Engineer: The target is a bacterial Clp R domain-containing protein: MTGPEPLRLTEILTTSSAVANYLGQPEVTAGHMLSAIAILRGEMTMESLGRPVSPLVSRIQGGGGAEPRVRELAQRWFARLGGDVGAALDDVQLASFLEELYGLTSET

The starting binder is a nanobody: QVQLVESGGGLVQPGGRLRLSCAASGFNISHFIMQWYRQSPGTERELVAAISADGGSTDYGDSVKGRFTISRDNAKTTVYLEMNSLKPEDTATYYCSASFPLLGYWGRGTQVTVSS

Predicted starting complex, target first:
């Protein structure tokens, strides 16, 4: 069942990077990605994370900064969605994505 | 599955030219920043050229400006490096790279040797 517009992989990945950047942290963690999804779902705001620590730095290089397991999750879902960052996750897919993501946080 | 494969390397004389290709399979490069890096034995990889997802912005390493041109053909999922006026110091393994937040992929490289 859809309610609000479904989330796209590109939104999840870019917002995750923006959360880490906002907090001045060099690597995207599972916590950053959970916060990103909450922001995208309208459940919190970026400002609720506190004051920004560091300005955004422009990037032209290979890979994004992420913890290895978070990068692997992103790569796995990229492949599952046909190699298209513009692909939307339906409710079942988003639930599976979140289950994998919560699994990463419980391992810390 | 998701792969970048470089081709077009070889042996060429100083002053010569080569065109490298980087073919992507298993994904659409249209949202990715595409880059060429190179590495000689005993050195770190260095950026040679970069091109934005829409092709509107390019950047080059200082040692190759004016001699190398990066381009992309998103319909063919391929990125190119046109190398002109080659010098012995351009001898290296050349690597293609695709970058998007949290996603990064590298090819295995193609050898370019510039020698008289």
């Amino acid at each position: 069942m859809t309610g609000p517009e479904p989330l796209r992989l590109t939104e999840i990945l870019t917002t995750s990077s923006a959360v880490a950047n906002y907090l001045g942290q060099p690597e995207v963690t599972a916590g950053h990605m959970l916060s990103a999804i909450a922001i995208l779902r309208g459940e919190m705001t970026m400002e609720s994370l506190g004051r920004p620590v560091s300005p955004l730095v422009s990037r032209i290089q290979g890979g994004g900064g992420a913890e290895p397991r978070v990068r692997e999750l992103a790569q796995r879902w990229f492949a599952r969605l046909g190699g298209d960052v513009g692909a939307a996750l339906d409710d079942v897919q988003l639930a599976s994505f979140l289950e994998e993501l919560y699994g990463l946080t419980s391992e810390t | 599955q998701v792969q970048l494969v470089e081709s077009g390397g070889g042996l060429v004389q100083p002053g010569g030219r080569l065109r490298l290709s980087c073919a992507a399979s298993g994904f659409n490069i249209s949202h990715f920043i595409m880059q060429w890096y190179r590495q000689s034995p005993g050195t770190e990889r260095e950026l040679v050229a970069a091109i934005s997802a829409d092709g509107g912005s390019t950047d080059y390493g200082d040692s190759v400006k004016g001699r190398f041109t990066i381009s992309r053909d998103n319909a063919k999922t391929t990125v190119y490096l046109e190398m002109n006026s080659l010098k012995p110091e351009d001898t290296a393994t050349y690597y293609c790279s695709a970058s998007f937040p949290l996603l990064g992929y590298w090819g295995r490289g193609t050898q370019v040797t510039v020698s008289s």

Where do they meet?

Analyst: Mainly along the target's helices, where the binder's CDR3 loop lies. Binder F100 and P101 sit by target T14, binder L102 and L103 against target L13 and A74, and binder Y105 against target Q75 and F78. CDR1 covers target F78 and the loop carrying G83 and V85. Numbering is sequential along each chain, not by an antibody scheme. All the complexes are models, so both contacts and binding outcomes are predicted rather than measured.

Engineer: What happens with P101I+L103F in the binder?

Analyst: It ranks lower than the start, which remains the running best. Binder I101 keeps the proline's contact with target T14 and adds L13, while F103 meets the same residues as the leucine. Nearby, binder F100 loses target T14, and binder S99 loses its hydrogen bond to the target G63 backbone. The loop may be shifting to fit the larger side chains.

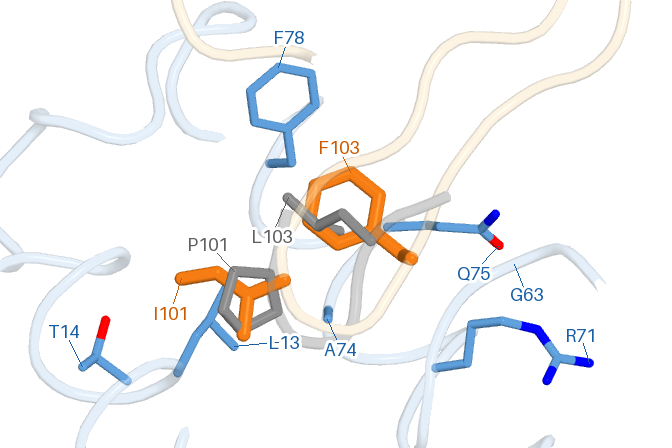
P101I+L103F near target L13, T14, Q75 and F78, with old side chains gray, new ones orange and target residues blue. Each close-up shows one of several predicted models, with close polar atoms joined by dashes; the text counts only contacts that most of the models share.

Engineer: And F100P alone?

Analyst: That is predicted to destabilize the complex greatly. Binder F100 normally lies across target T10, L13, T14 and V85, and the variant has no reliable placement. Proline restricts the backbone and removes its amide hydrogen, so it plausibly distorts CDR3.

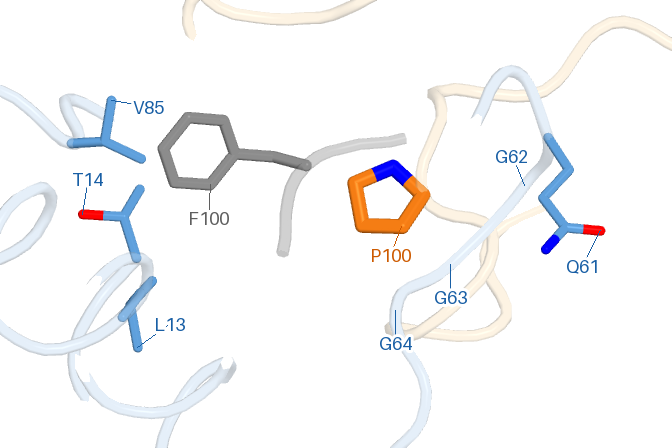
F100P, laid onto the earlier design's pose, near target L13, T14 and V85.

Engineer: How about F32Y+Y105F?

Analyst: A large predicted loss, with no dependable binding geometry. Both original binder rings rest on target F78, and Y105 also meets target Q75. One swap adds a hydroxyl and the other removes one. Burying a new hydroxyl beside a nonpolar ring could be costly, but either swap may be responsible.

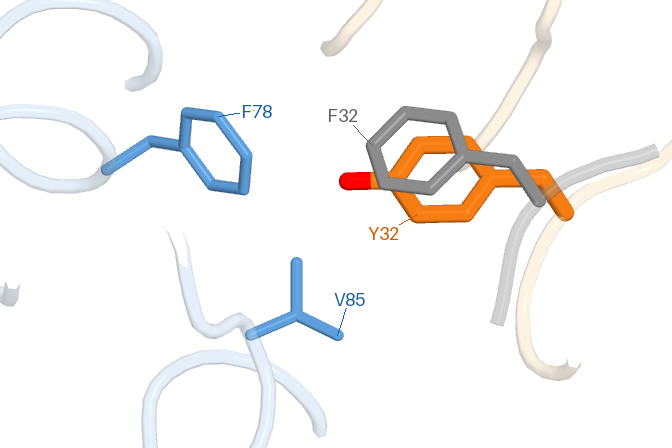
F32Y beside target F78 and V85.

Engineer: The next round is F100W+L102V+L103N.

Analyst: It ranks far lower, and its position on the target is uncertain. In the running best, both binder leucines touch target L13 and A74, with L102 also reaching target V28 and L103 reaching Q75 and F78. Valine is shorter, asparagine puts a polar amide into largely hydrophobic surroundings, and tryptophan needs more room. Any of these could spoil the fit.

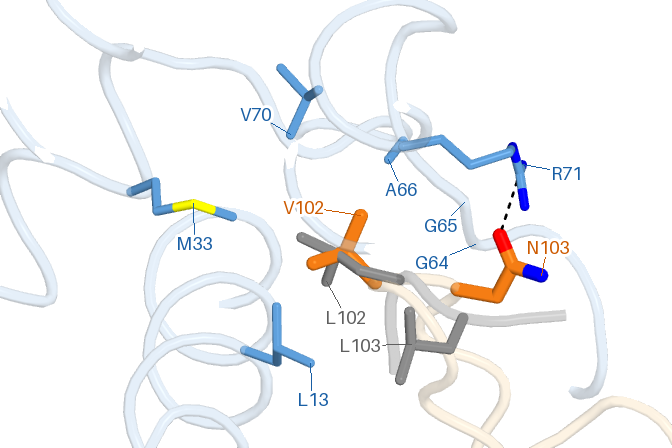
L102V+L103N among target L13, M33, A66 and V70.

Engineer: What does S97A+L102Y+G104A do?

Analyst: It is predicted to bind much more weakly, and no trustworthy pose emerges. Binder S97 has no stable contact to lose, whereas G104 hydrogen-bonds through its backbone to target Q75. Tyrosine may be too bulky for the leucine's place among target L13, V28 and A74, though the alanines could contribute too.

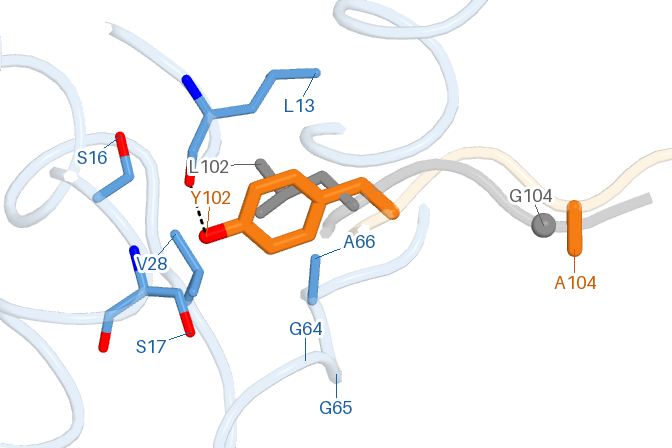
L102Y+G104A near target L13, S16, V28 and A66.

Engineer: And S97K+P101L?

Analyst: This pair ranks lower. Binder position 97 still makes no lasting contact. Leucine at 101 touches target L13 instead of T14, and binder F100 comes away from target T10 and T14. Both proline replacements thus coincide with disturbed packing next door, suggesting that P101 helps shape the loop, although neither comes alone.

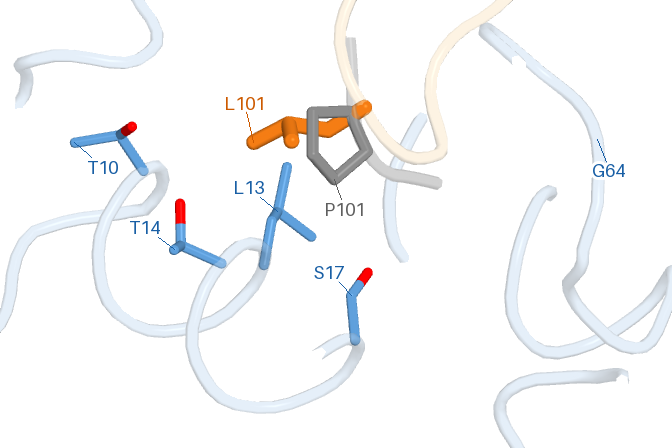
P101L beside target T10, L13, T14 and S17.

Engineer: What about L103F by itself?

Analyst: It is predicted to bind more weakly. The binder's new ring keeps target L13, Q75 and F78 but trades A74 for R71. Leucine's branched side chain probably nestles against the small alanine better than a broad, flat ring can. This swap may also account for some of the loss in the first round.

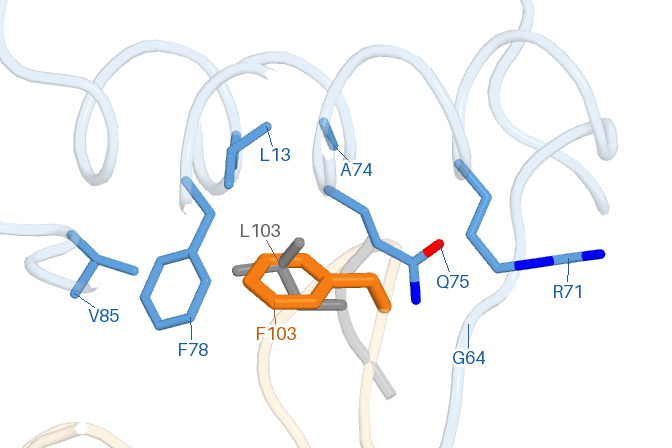
L103F among target L13, R71, A74, Q75 and F78.

Engineer: How does F100D fare?

Analyst: It brings a large predicted loss and cannot be placed with confidence. The binder's phenylalanine covers target L13, V85 and the neighboring threonines. Aspartate would have to shed water there with no positive partner, a likely reason for the penalty.

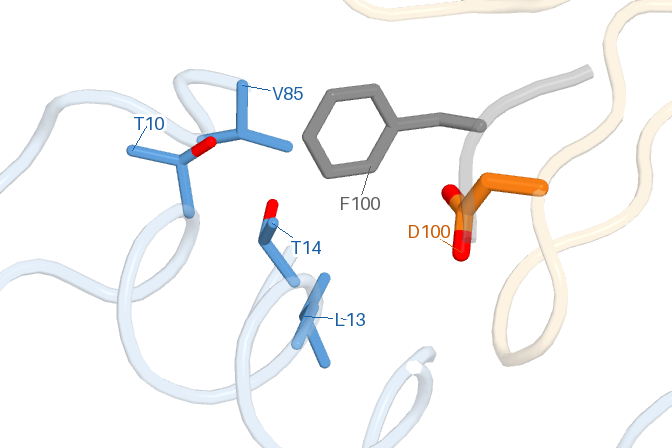
F100D facing target T10, L13, T14 and V85.

Engineer: Then F32G+F100Y+Y105F?

Analyst: Together they are predicted to destabilize the complex severely, leaving the new contacts unknown. Glycine removes a binder ring from target F78, tyrosine adds a hydroxyl near target L13 and V85, and position 105 loses its hydroxyl near target Q75. Their effects can't be separated.

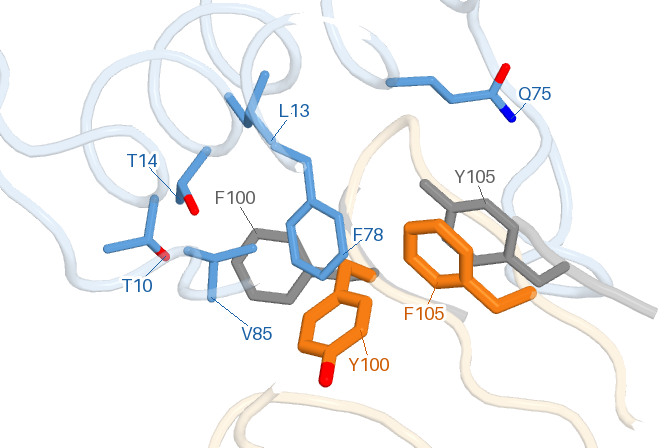
F100Y+Y105F with target L13, Q75, F78 and V85.

Engineer: What comes of Q35L+G104Q?

Analyst: It ranks about level, so the start is still the running best. Binder position 35 only grazes the target around Q61 and G62, before and after. Binder Q104 keeps the backbone hydrogen bond to target Q75 and adds packing against G63, while binder L102 gains target S16. There appears to be room for a side chain at 104, but the added contacts bring no net benefit.

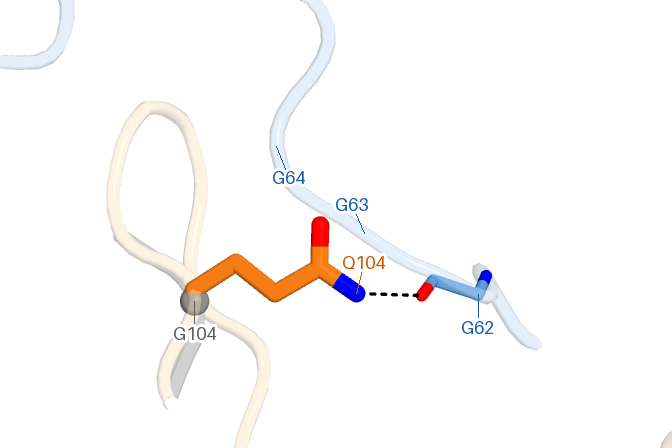
G104Q beside target G62, G63 and G64.

Engineer: And F32V+G104D?

Analyst: That ranks far lower, without a credible pose. Valine may fall short of target F78, which binder F32 reaches. Aspartate might also upset the backbone bond from binder 104 to target Q75. Every variant replacing F32 has fared badly, though always with other swaps present.

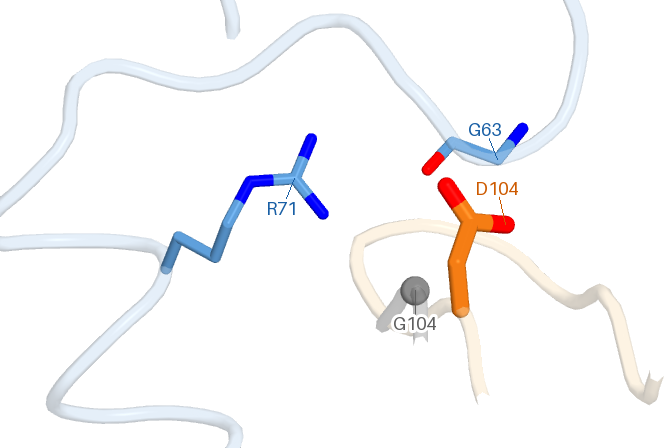
G104D near target G63 and R71.

Engineer: What about Q35L+F100M?

Analyst: A predicted loss. Binder L35 has no consistent contact, and M100 retains target T10, L13 and V85 but not T14. Since Q35L also appears in a neutral round, suspicion falls on methionine, whose flexible chain may settle less well here. That remains an inference.

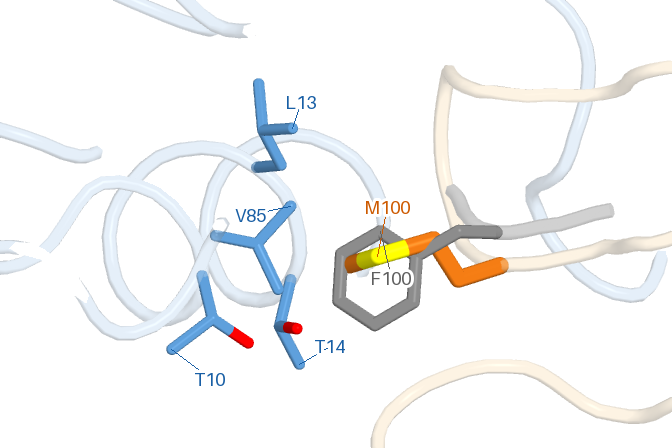
F100M against target T10, L13, T14 and V85.

Engineer: How does N28Y fare?

Analyst: It is predicted to bind more tightly and becomes the running best. This binder CDR1 position keeps its backbone-to-backbone hydrogen bond with target G83, and the tyrosine now lies against target D84. The ring probably adds useful surface where the backbone is already anchored. Binder S99 loses its hydrogen bond to target G63, so that bond seems dispensable.

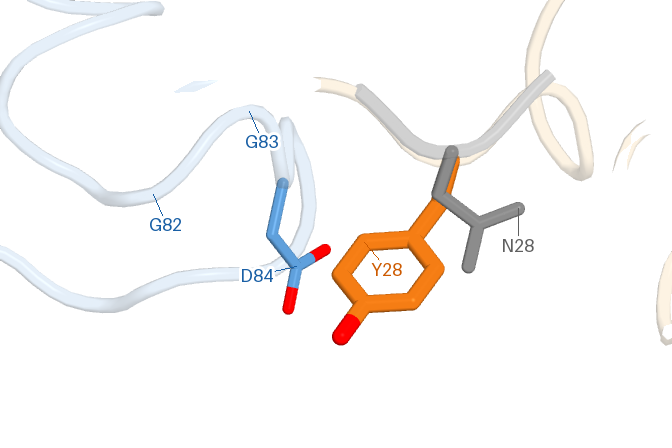
N28Y beside target G82, G83 and D84.

Engineer: On that background, what does L102I+G104E do?

Analyst: The pair is predicted to stabilize the complex, and both swaps are carried forward. Binder I102 meets target L13, V28 and A66, just as leucine does in the N28Y design. There, binder G104 only brushes target Q75, whereas E104 restores the backbone hydrogen bond. Replacing flexible glycine may steady the loop, or isoleucine may fit more snugly. Neither swap can take sole credit.

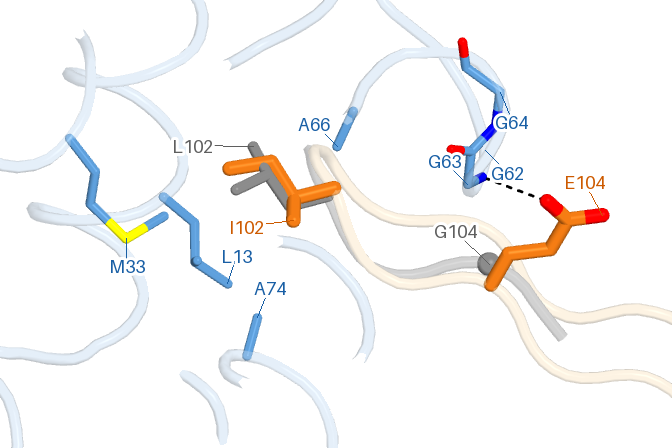
L102I+G104E near target L13, M33, G63 and A66.

Engineer: And G26A+F100V?

Analyst: The ranking is essentially unchanged, and the running best stays. Binder position 26 skims target G82 and G83 either way. Binder V100 gives up the ring's broad packing and only grazes target L13. Binder V2 also loses target A79, and binder E104 and Y105 lose target Q75. The contacts don't explain why this costs so little, but they caution against calling an aromatic ring at 100 essential.

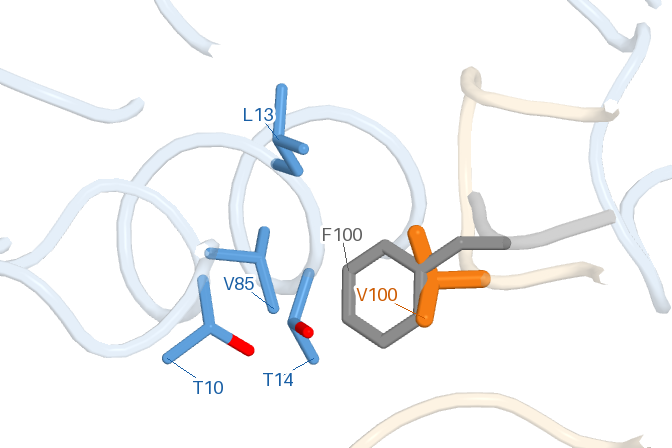
F100V facing target T10, L13, T14 and V85.

Engineer: What happens with G26R+D54N+S99E?

Analyst: It ranks higher and takes over as the running best. Binder R26 still only skims target G82 and G83, N54 in CDR2 has no stable contact, and E99 rests against target G62 as serine does. All three swaps alter charge, so longer-range electrostatics might contribute, but the contacts show no clear cause.

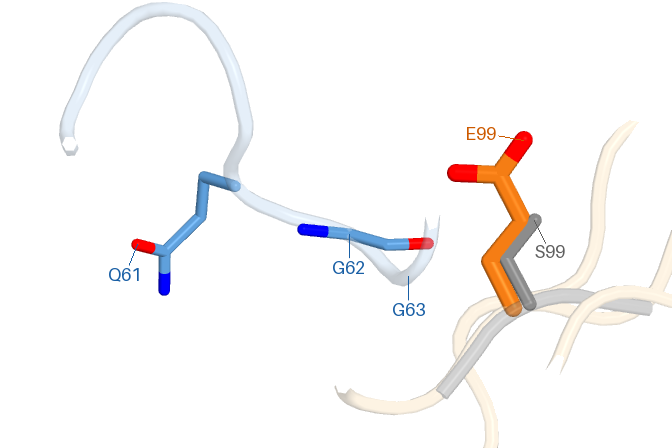
S99E beside target Q61, G62 and G63.

Engineer: Which design is best overall?

Analyst: The one carrying G26R+N28Y+D54N+S99E+L102I+G104E. It ranks far higher than the start, and its interface is predicted with confidence. Its sequence is: QVQLVESGGGLVQPGGRLRLSCAASRFYISHFIMQWYRQSPGTERELVAAISANGGSTDYGDSVKGRFTISRDNAKTTVYLEMNSLKPEDTATYYCSAEFPILEYWGRGTQVTVSS

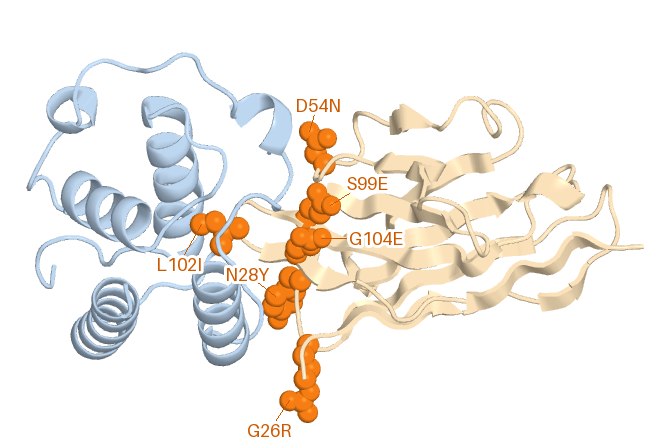
The whole final complex, with the target pale blue, the binder pale orange and side chains that differ from the start as orange spheres.

Engineer: So what does this target want from a binder?

Analyst: The predictions favor closely fitted aliphatic side chains around target L13: leucine at binder 103, and isoleucine or leucine at 102, with proline kept at 101. Binder 100 suits a nonpolar residue. Phenylalanine bridges target T10, L13, T14 and V85, although valine is tolerated in one combination. Around target F78, the best design retains binder V2 and the rings of F27, F32 and Y105.

At the edges, the predictions favor tyrosine at binder 28 against target D84, the only gain traced to a single swap. Backbone hydrogen bonds link binder 28 to target G83 and binder 104 to target Q75. Glutamate fits at binder 99 and 104, near the target's glycine-rich loop, though each arrives with other swaps.

The clearest things to avoid in the binder are proline or aspartate at 100 and phenylalanine at 103. With less certainty, because the swaps come in groups, the predictions also discourage replacing F32, P101 or Y105, putting valine or tyrosine at 102, and placing asparagine at 103.